# Mutating a nanobody against a Pectobacterium PRD domain-containing protein

The starting design was a nanobody (VHH) modelled against a mostly helical site on a PRD domain-containing protein from Pectobacterium. All structures and effects described here came from computer prediction, and none was confirmed by experiment.

Target sequence: MVNRLAEIVHYKLNKNIDVNAVDYLRFINHLRYFAERVIARKIAPGHADNFYQELLTHYPDAMAISWAIRDYVQEKYHVALPKEELTWLTIHISRLATSQTP

Starting nanobody: QVQLVESGGGLVQAGGSLRLSCAASGSTFIPNLMGWYRQAPGKQRDFLAVIADDGDAVYADSVKGRFTISRDNAKNTAYLQMNSLKVEDTAVYYCAAFLRGPYPKDYWGQGTQVTVSS

Predicted complex (target, then binder):
Amino acid sequence: MVNRLAEIVHYKLNKNIDVNAVDYLRFINHLRYFAERVIARKIAPGHADNFYQELLTHYPDAMAISWAIRDYVQEKYHVALPKEELTWLTIHISRLATSQTP
Amino acid sequence: QVQLVESGGGLVQAGGSLRLSCAASGSTFIPNLMGWYRQAPGKQRDFLAVIADDGDAVYADSVKGRFTISRDNAKNTAYLQMNSLKVEDTAVYYCAAFLRGPYPKDYWGQGTQVTVSS
Repeated sequence: MVNRLAEIVHYKLNKNIDVNAVDYLRFINHLRYFAERVIARKIAPGHADNFYQELLTHYPDAMAISWAIRDYVQEKYHVALPKEELTWLTIHISRLATSQTP
Repeated sequence: QVQLVESGGGLVQAGGSLRLSCAASGSTFIPNLMGWYRQAPGKQRDFLAVIADDGDAVYADSVKGRFTISRDNAKNTAYLQMNSLKVEDTAVYYCAAFLRGPYPKDYWGQGTQVTVSS
């Protein structure tokens, strides 16, 4: 799972990513924790989250990558991601994107 | 019952600094997300920053480089360090959190006034 999620992020960011950078290694660790929640079925349904709309407004490209992850996880693992997991993913993708900016 | 209590607001001169705190009480779970908003009179509530439970954070463009959000999960507390304050930063500052658990929802603090004088 983690390698496929990392591939989705890498491809969609359309940037050169230094896979040896501390920020990339930290991002992979975040994906491991997320993958563990998916496999362990610890993804609870969410109903409301104020930050989701803010991240969609302020970080739309990172949110689109989170939507691609949502679609992959739903198709392969049959887990629906609630909006707060998409917010969580978008925070980390946004941090990776800004840390890799030349 | 979950309560968010803000502190650290007050009067400060332009160019000065303040640190806001938001303590979450009444839950056995740490908040999945914590963040800060502000609202000046007659204006819409503005998003400032949000921090995930593992410490990564993002900011509105208007405060990047001046404001820093952080959290201490052992104390269930988020912080907003505000530097280089301007008169236009005058507002009521609200803490917000999203908690998973038996009643997943957003929670809001009551707000703390920050007044920046020139």

Numbering runs sequentially along each chain, not by an antibody scheme. The binder's L33, Y37, V50 and A96 gathered around target F51, while CDR2 covered target I91 and hydrogen-bonded to H30, W88 and H92. CDR3 reached target E84, E85 and the loop holding D49 and N50. The starting design served as the first running best.

## Trial 1: L33F and R100D

Binder L33 in CDR1 packed against target F51 and T87, and R100 in CDR3 formed salt bridges with target E84 and E85. The predicted verdict on the pair was greatly reduced binding. The nanobody docked differently, with F33 against target F51, W88 and I91 and D100 bonded to H30 and H92. Placing an acid opposite the glutamates may have disfavored the original pose.

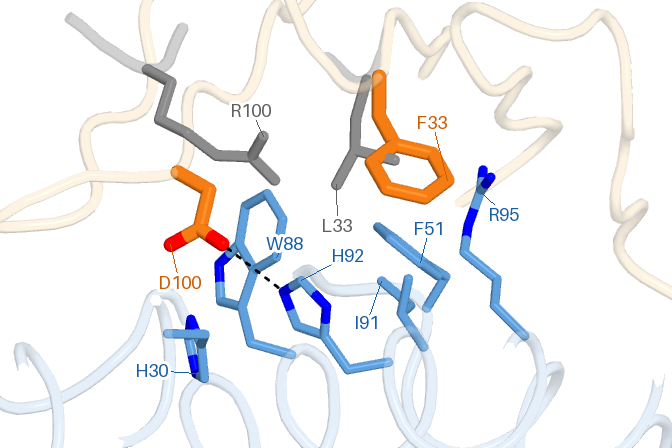
L33F and R100D near target H30, F51, W88 and H92, with old side chains gray, new ones orange and target residues blue. Here and below, any dashes link polar atoms that lie close in one sampled model; the text goes by what most predictions agree on, which may be fewer bonds.

## Trial 2: Y59K and D106N

Binder Y59 in CDR2 made a backbone hydrogen bond to target Y59. D106 in CDR3 bonded to the backbone of target D49 and N50, close to D49's negative charge. The short version: better binding was predicted, making this the running best. K59 kept the backbone bond, N106 bonded to the backbone of target A48 and N50, and binder L33 and Y37 gained contacts with that loop. A neutral amide plausibly relieved repulsion, though neither mutation was tested alone.

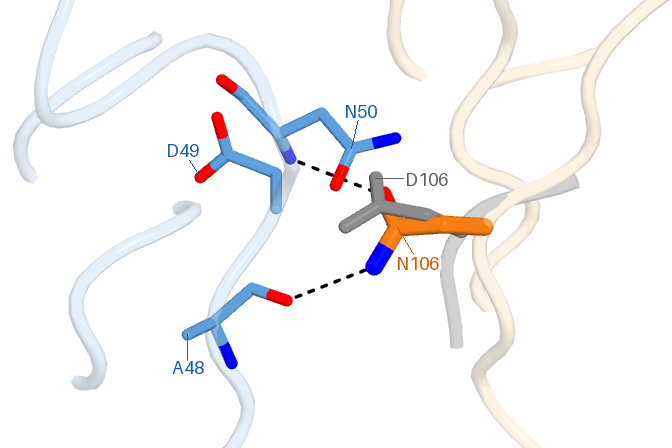
D106N beside target A48, D49 and N50.

## Trial 3: L33I and G35P

In CDR1, L33 lay against target D49, F51 and T87, and G35 grazed F51. The pair seemed to diminish predicted affinity sharply. No reliable pose emerged, and proline may have distorted the strand beneath target F51.

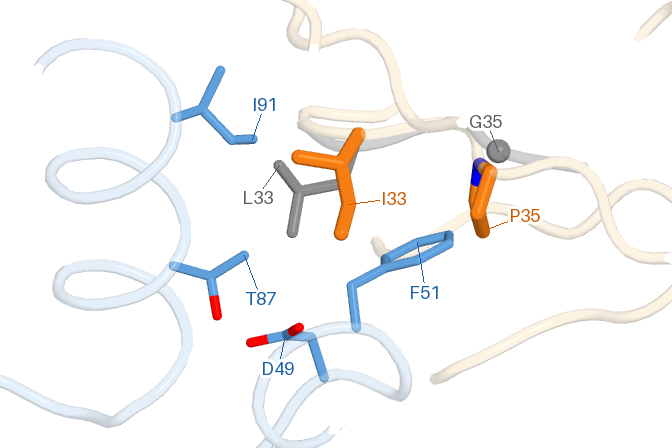
L33I and G35P overlaid on the earlier pose, with target D49, F51 and T87.

## Trial 4: D56N and N106H

CDR2's D56 formed a salt bridge with target R26 and hydrogen bonds with H30 and H92, while N106 held the target's A48–N50 backbone. The verdict was much weaker predicted binding. N56 kept the bond to target H92 but not those to R26 or H30, and H106 rested on N50 and F51 without hydrogen bonds. Either loss could have contributed.

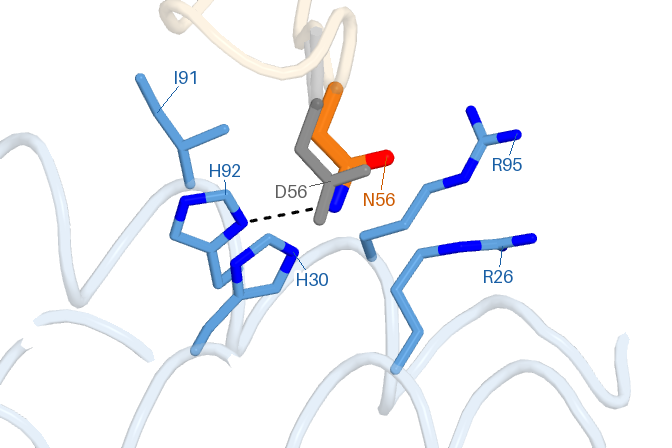
D56N among target R26, H30, H92 and R95.

## Trial 5: V50E and N106S

V50 in CDR2 packed on target F51 and I91, and N106 bonded to the target loop. In short, the prediction was far worse binding. The complex could not be modelled confidently, perhaps because glutamate put a charge between hydrophobic side chains.

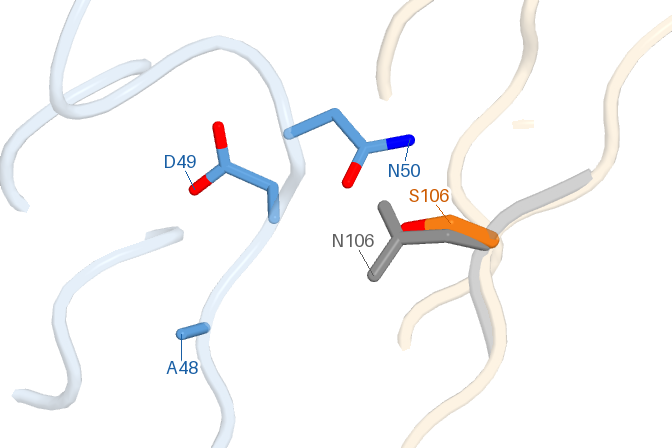
N106S overlaid on the earlier pose, with target A48, D49 and N50.

## Trial 6: A52L and K59Y

In CDR2, A52 touched target I91 and K59 made its backbone bond to target Y59. These mutations seemed to cut predicted affinity heavily. No dependable pose resulted. Leucine may have crowded target I91, but the return to tyrosine could also have mattered.

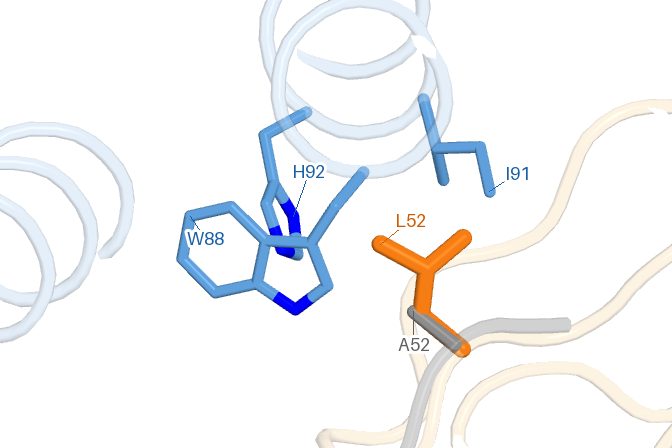
A52L overlaid on the earlier pose, with target W88, I91 and H92.

## Trial 7: N32S and D56G

N32 in CDR1 only brushed target E84, whereas D56 engaged R26, H30, H92 and R95. The modelled verdict was essentially unchanged binding, so the running best stayed. G56 gave up the salt bridge and hydrogen bonds, while S32 bonded to target E84. Either D56 mattered less than its contacts suggested or serine compensated.

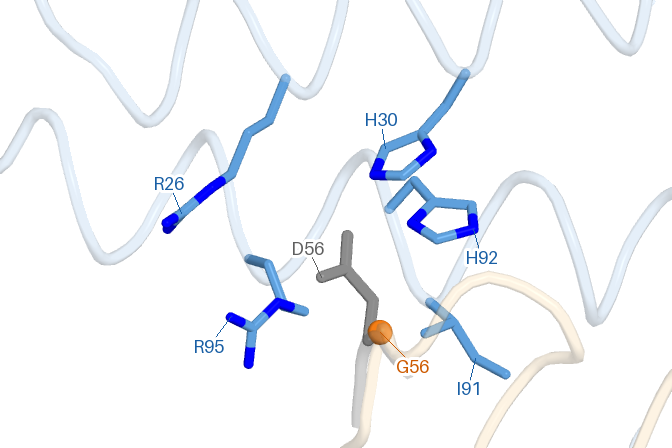
D56G near target R26, H30, H92 and R95.

## Trial 8: D56E and R100D

Binder D56 paired with target R26, and R100 with target E84 and E85. The short version: much worse binding was expected. In a different pose, E56 reached target Y59 and R95, and D100 again bonded to H30 and H92. The echo of trial 1 pointed toward the shared charge reversal.

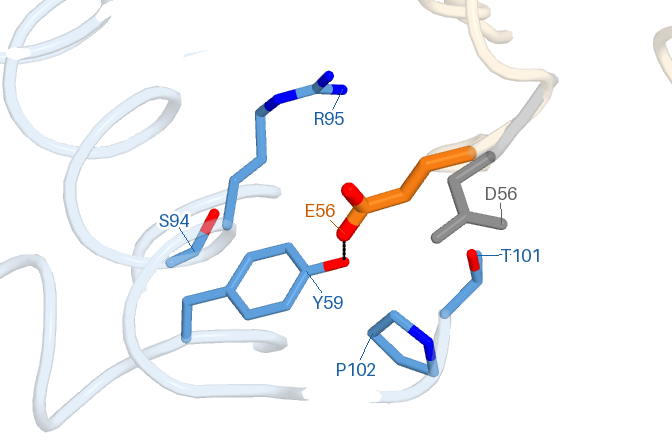
D56E with target Y59, S94 and R95, the old binder overlaid on the new pose.

## Trial 9: D54Y and F98L

D54 in CDR2 bonded to target H30 and H92, and F98 in CDR3 packed on target H47, D49 and E84. The pair seemed to lower computed affinity steeply. Y54 found no stable partner, L98 merely skimmed target F51, and binder R100 lost its bridge to E84. Tyrosine may have been too bulky, and leucine a poor substitute for the ring.

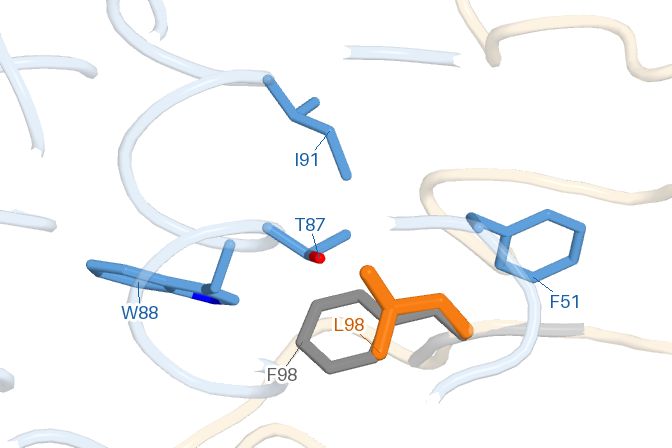
F98L with target F51, T87 and W88, the old binder overlaid on the new pose.

## Trial 10: G35M and D56G

Binder G35 sat at the edge of target F51, and D56 bonded to R26, H30 and H92. The predicted verdict was severely reduced binding. The variant had no trustworthy pose. Since D56G had been tolerated alongside N32S, methionine's bulk was the likelier cause.

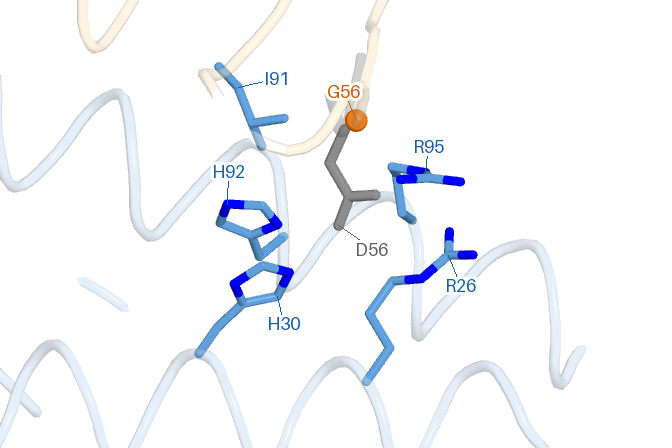
D56G with target R26, H30 and H92.

## Trial 11: D53A and A97G

D53 in CDR2 hydrogen-bonded to target W88, and A97 in CDR3 made slight contact with F51. Put briefly, far worse binding was expected. A53 lost the bond, binder A52 left target I91, and G97 remained peripheral. The missing acceptor or a more flexible CDR3 base could have been responsible.

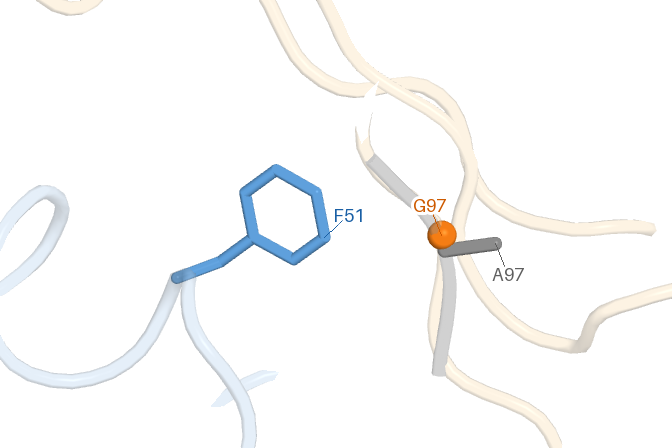
A97G beside target F51.

## Trial 12: V58L and N106S

V58 in CDR2 packed on target Y59 and I91, and N106 bonded to the backbone of target A48 and N50. The pair seemed to leave predicted affinity about intact and was not carried forward. L58 also reached target L55 and S94, and S106 still bonded to A48 and N50. Serine's apparent adequacy cast suspicion on V50E in trial 5.

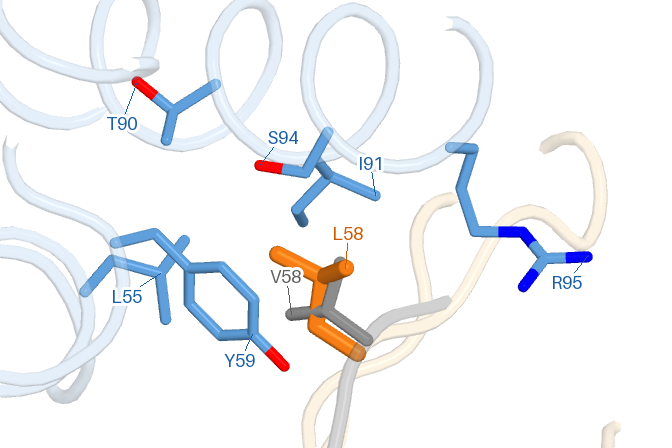
V58L among target L55, Y59, I91 and S94.

## Trial 13: D53E and D54T

Binder D53 bonded to target W88, and D54 to target H30 and H92. The computed verdict was improved binding, and this became the running best. E53 kept the W88 bond, while T54 bonded to H92 and packed against H30, W88 and H92. Threonine's hydroxyl and methyl plausibly suited these rings, though glutamate's longer reach may also have helped.

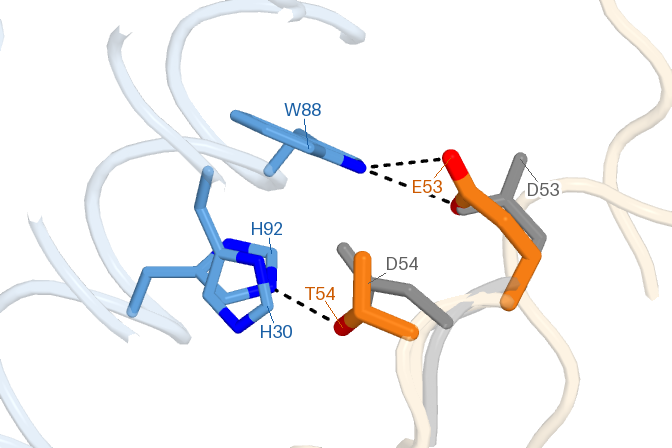
D53E and D54T with target H30, W88 and H92.

## Trial 14: G35I and A97T

Binder G35 and A97 lightly touched target F51 and N50, respectively. The short version: binding was predicted to be far weaker. No convincing pose was found, suggesting little room for branched side chains near target F51.

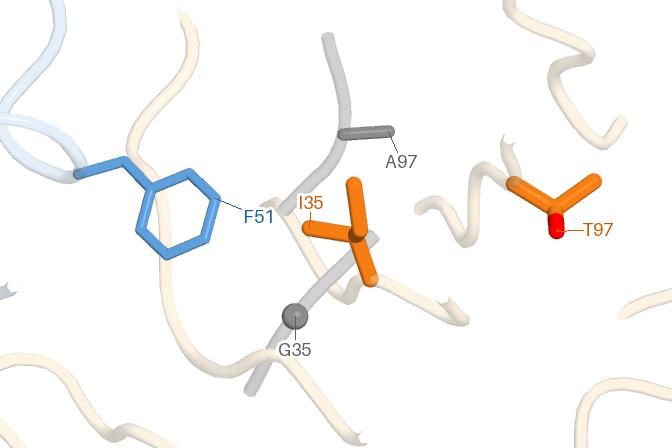
G35I and A97T near target F51.

## Trial 15: R100K and P104N

In CDR3, R100 bridged to target E84 and E85, and P104 rested on target H47. These mutations seemed to diminish modelled affinity greatly. The pose shifted, and neither new residue held a steady contact. Lysine may not have replaced arginine's broad bonding group, or the loop may have needed proline's rigidity.

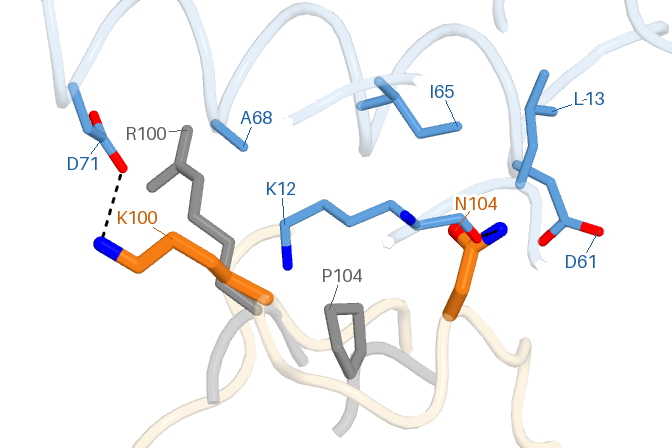
R100K and P104N with target K12, L13, D61 and I65, the old binder overlaid on the new pose.

## Trial 16: G35L and A57G

G35 in CDR1 grazed target F51, and A57 in CDR2 grazed target I91. The predicted verdict was much reduced binding. G57 stayed marginal. L35 packed on target F51, but binder L33 lost F51 and D49, and Y37 lost its bond to N50. Leucine apparently displaced its neighbors' contacts.

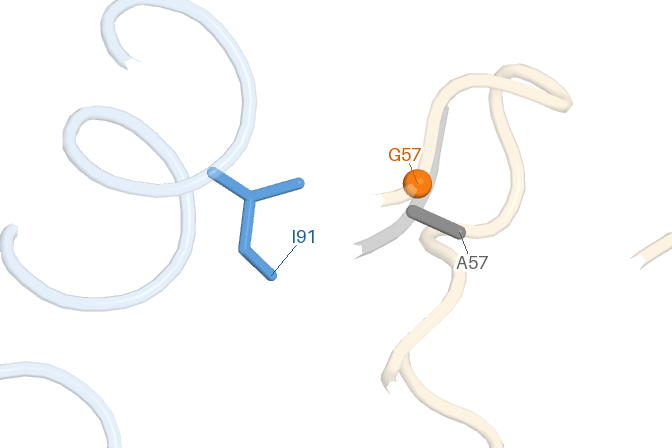
A57G beside target I91.

## Trial 17: V58I and K59Y

Binder V58 packed on target L55, Y59 and I91, and K59 bonded through its backbone to target Y59. In short, the prediction was far worse binding. No credible pose emerged, as in the other K59Y trial. The contacts did not explain this, since tyrosine had originally made the same bond.

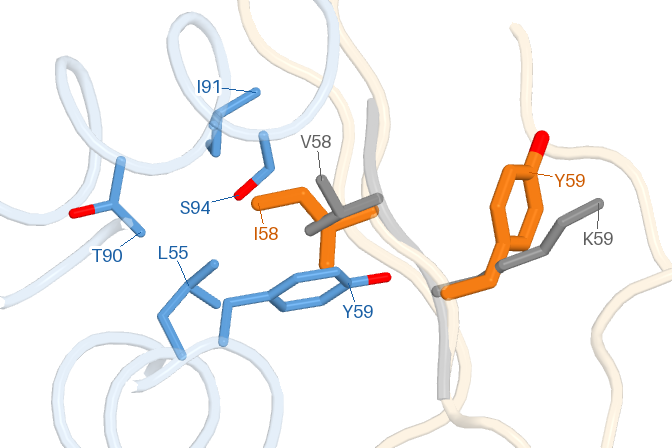
V58I and K59Y overlaid on the earlier pose, with target L55, Y59 and I91.

## The final design

The best design came from trial 13 and carried D53E, D54T, Y59K and D106N. Its interface was confidently modelled, and it was predicted to bind far better than the start.

Final nanobody: QVQLVESGGGLVQAGGSLRLSCAASGSTFIPNLMGWYRQAPGKQRDFLAVIAETGDAVKADSVKGRFTISRDNAKNTAYLQMNSLKVEDTAVYYCAAFLRGPYPKNYWGQGTQVTVSS

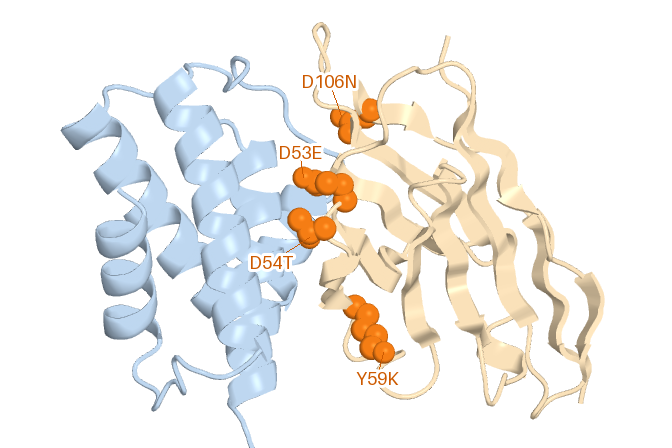
The final complex, with the target pale blue, the binder pale orange and the mutated side chains as orange spheres.

## What this target wants

The predictions favored compact hydrophobic packing around target F51 and I91, supplied by binder L33, V50, A96 and valine or leucine at 58, with framework Y37 and F47 alongside. Target H30, W88 and H92 suited an acceptor at binder position 53 and a small polar residue at 54, best seen as E53 with T54. Binder D56 paired with target R26 but appeared less essential.

In CDR3, the predictions favored R100 opposite target E84 and E85, F98 and P104 against H47, and neutral asparagine or serine at 106 for the A48–N50 backbone. Because mutations came in pairs, these individual preferences remain inferences. The clearest things to avoid were replacing binder G35 and putting an acid at 100, with weaker evidence against charge at 50, bulk at 52 or 54, and reverting K59 to tyrosine.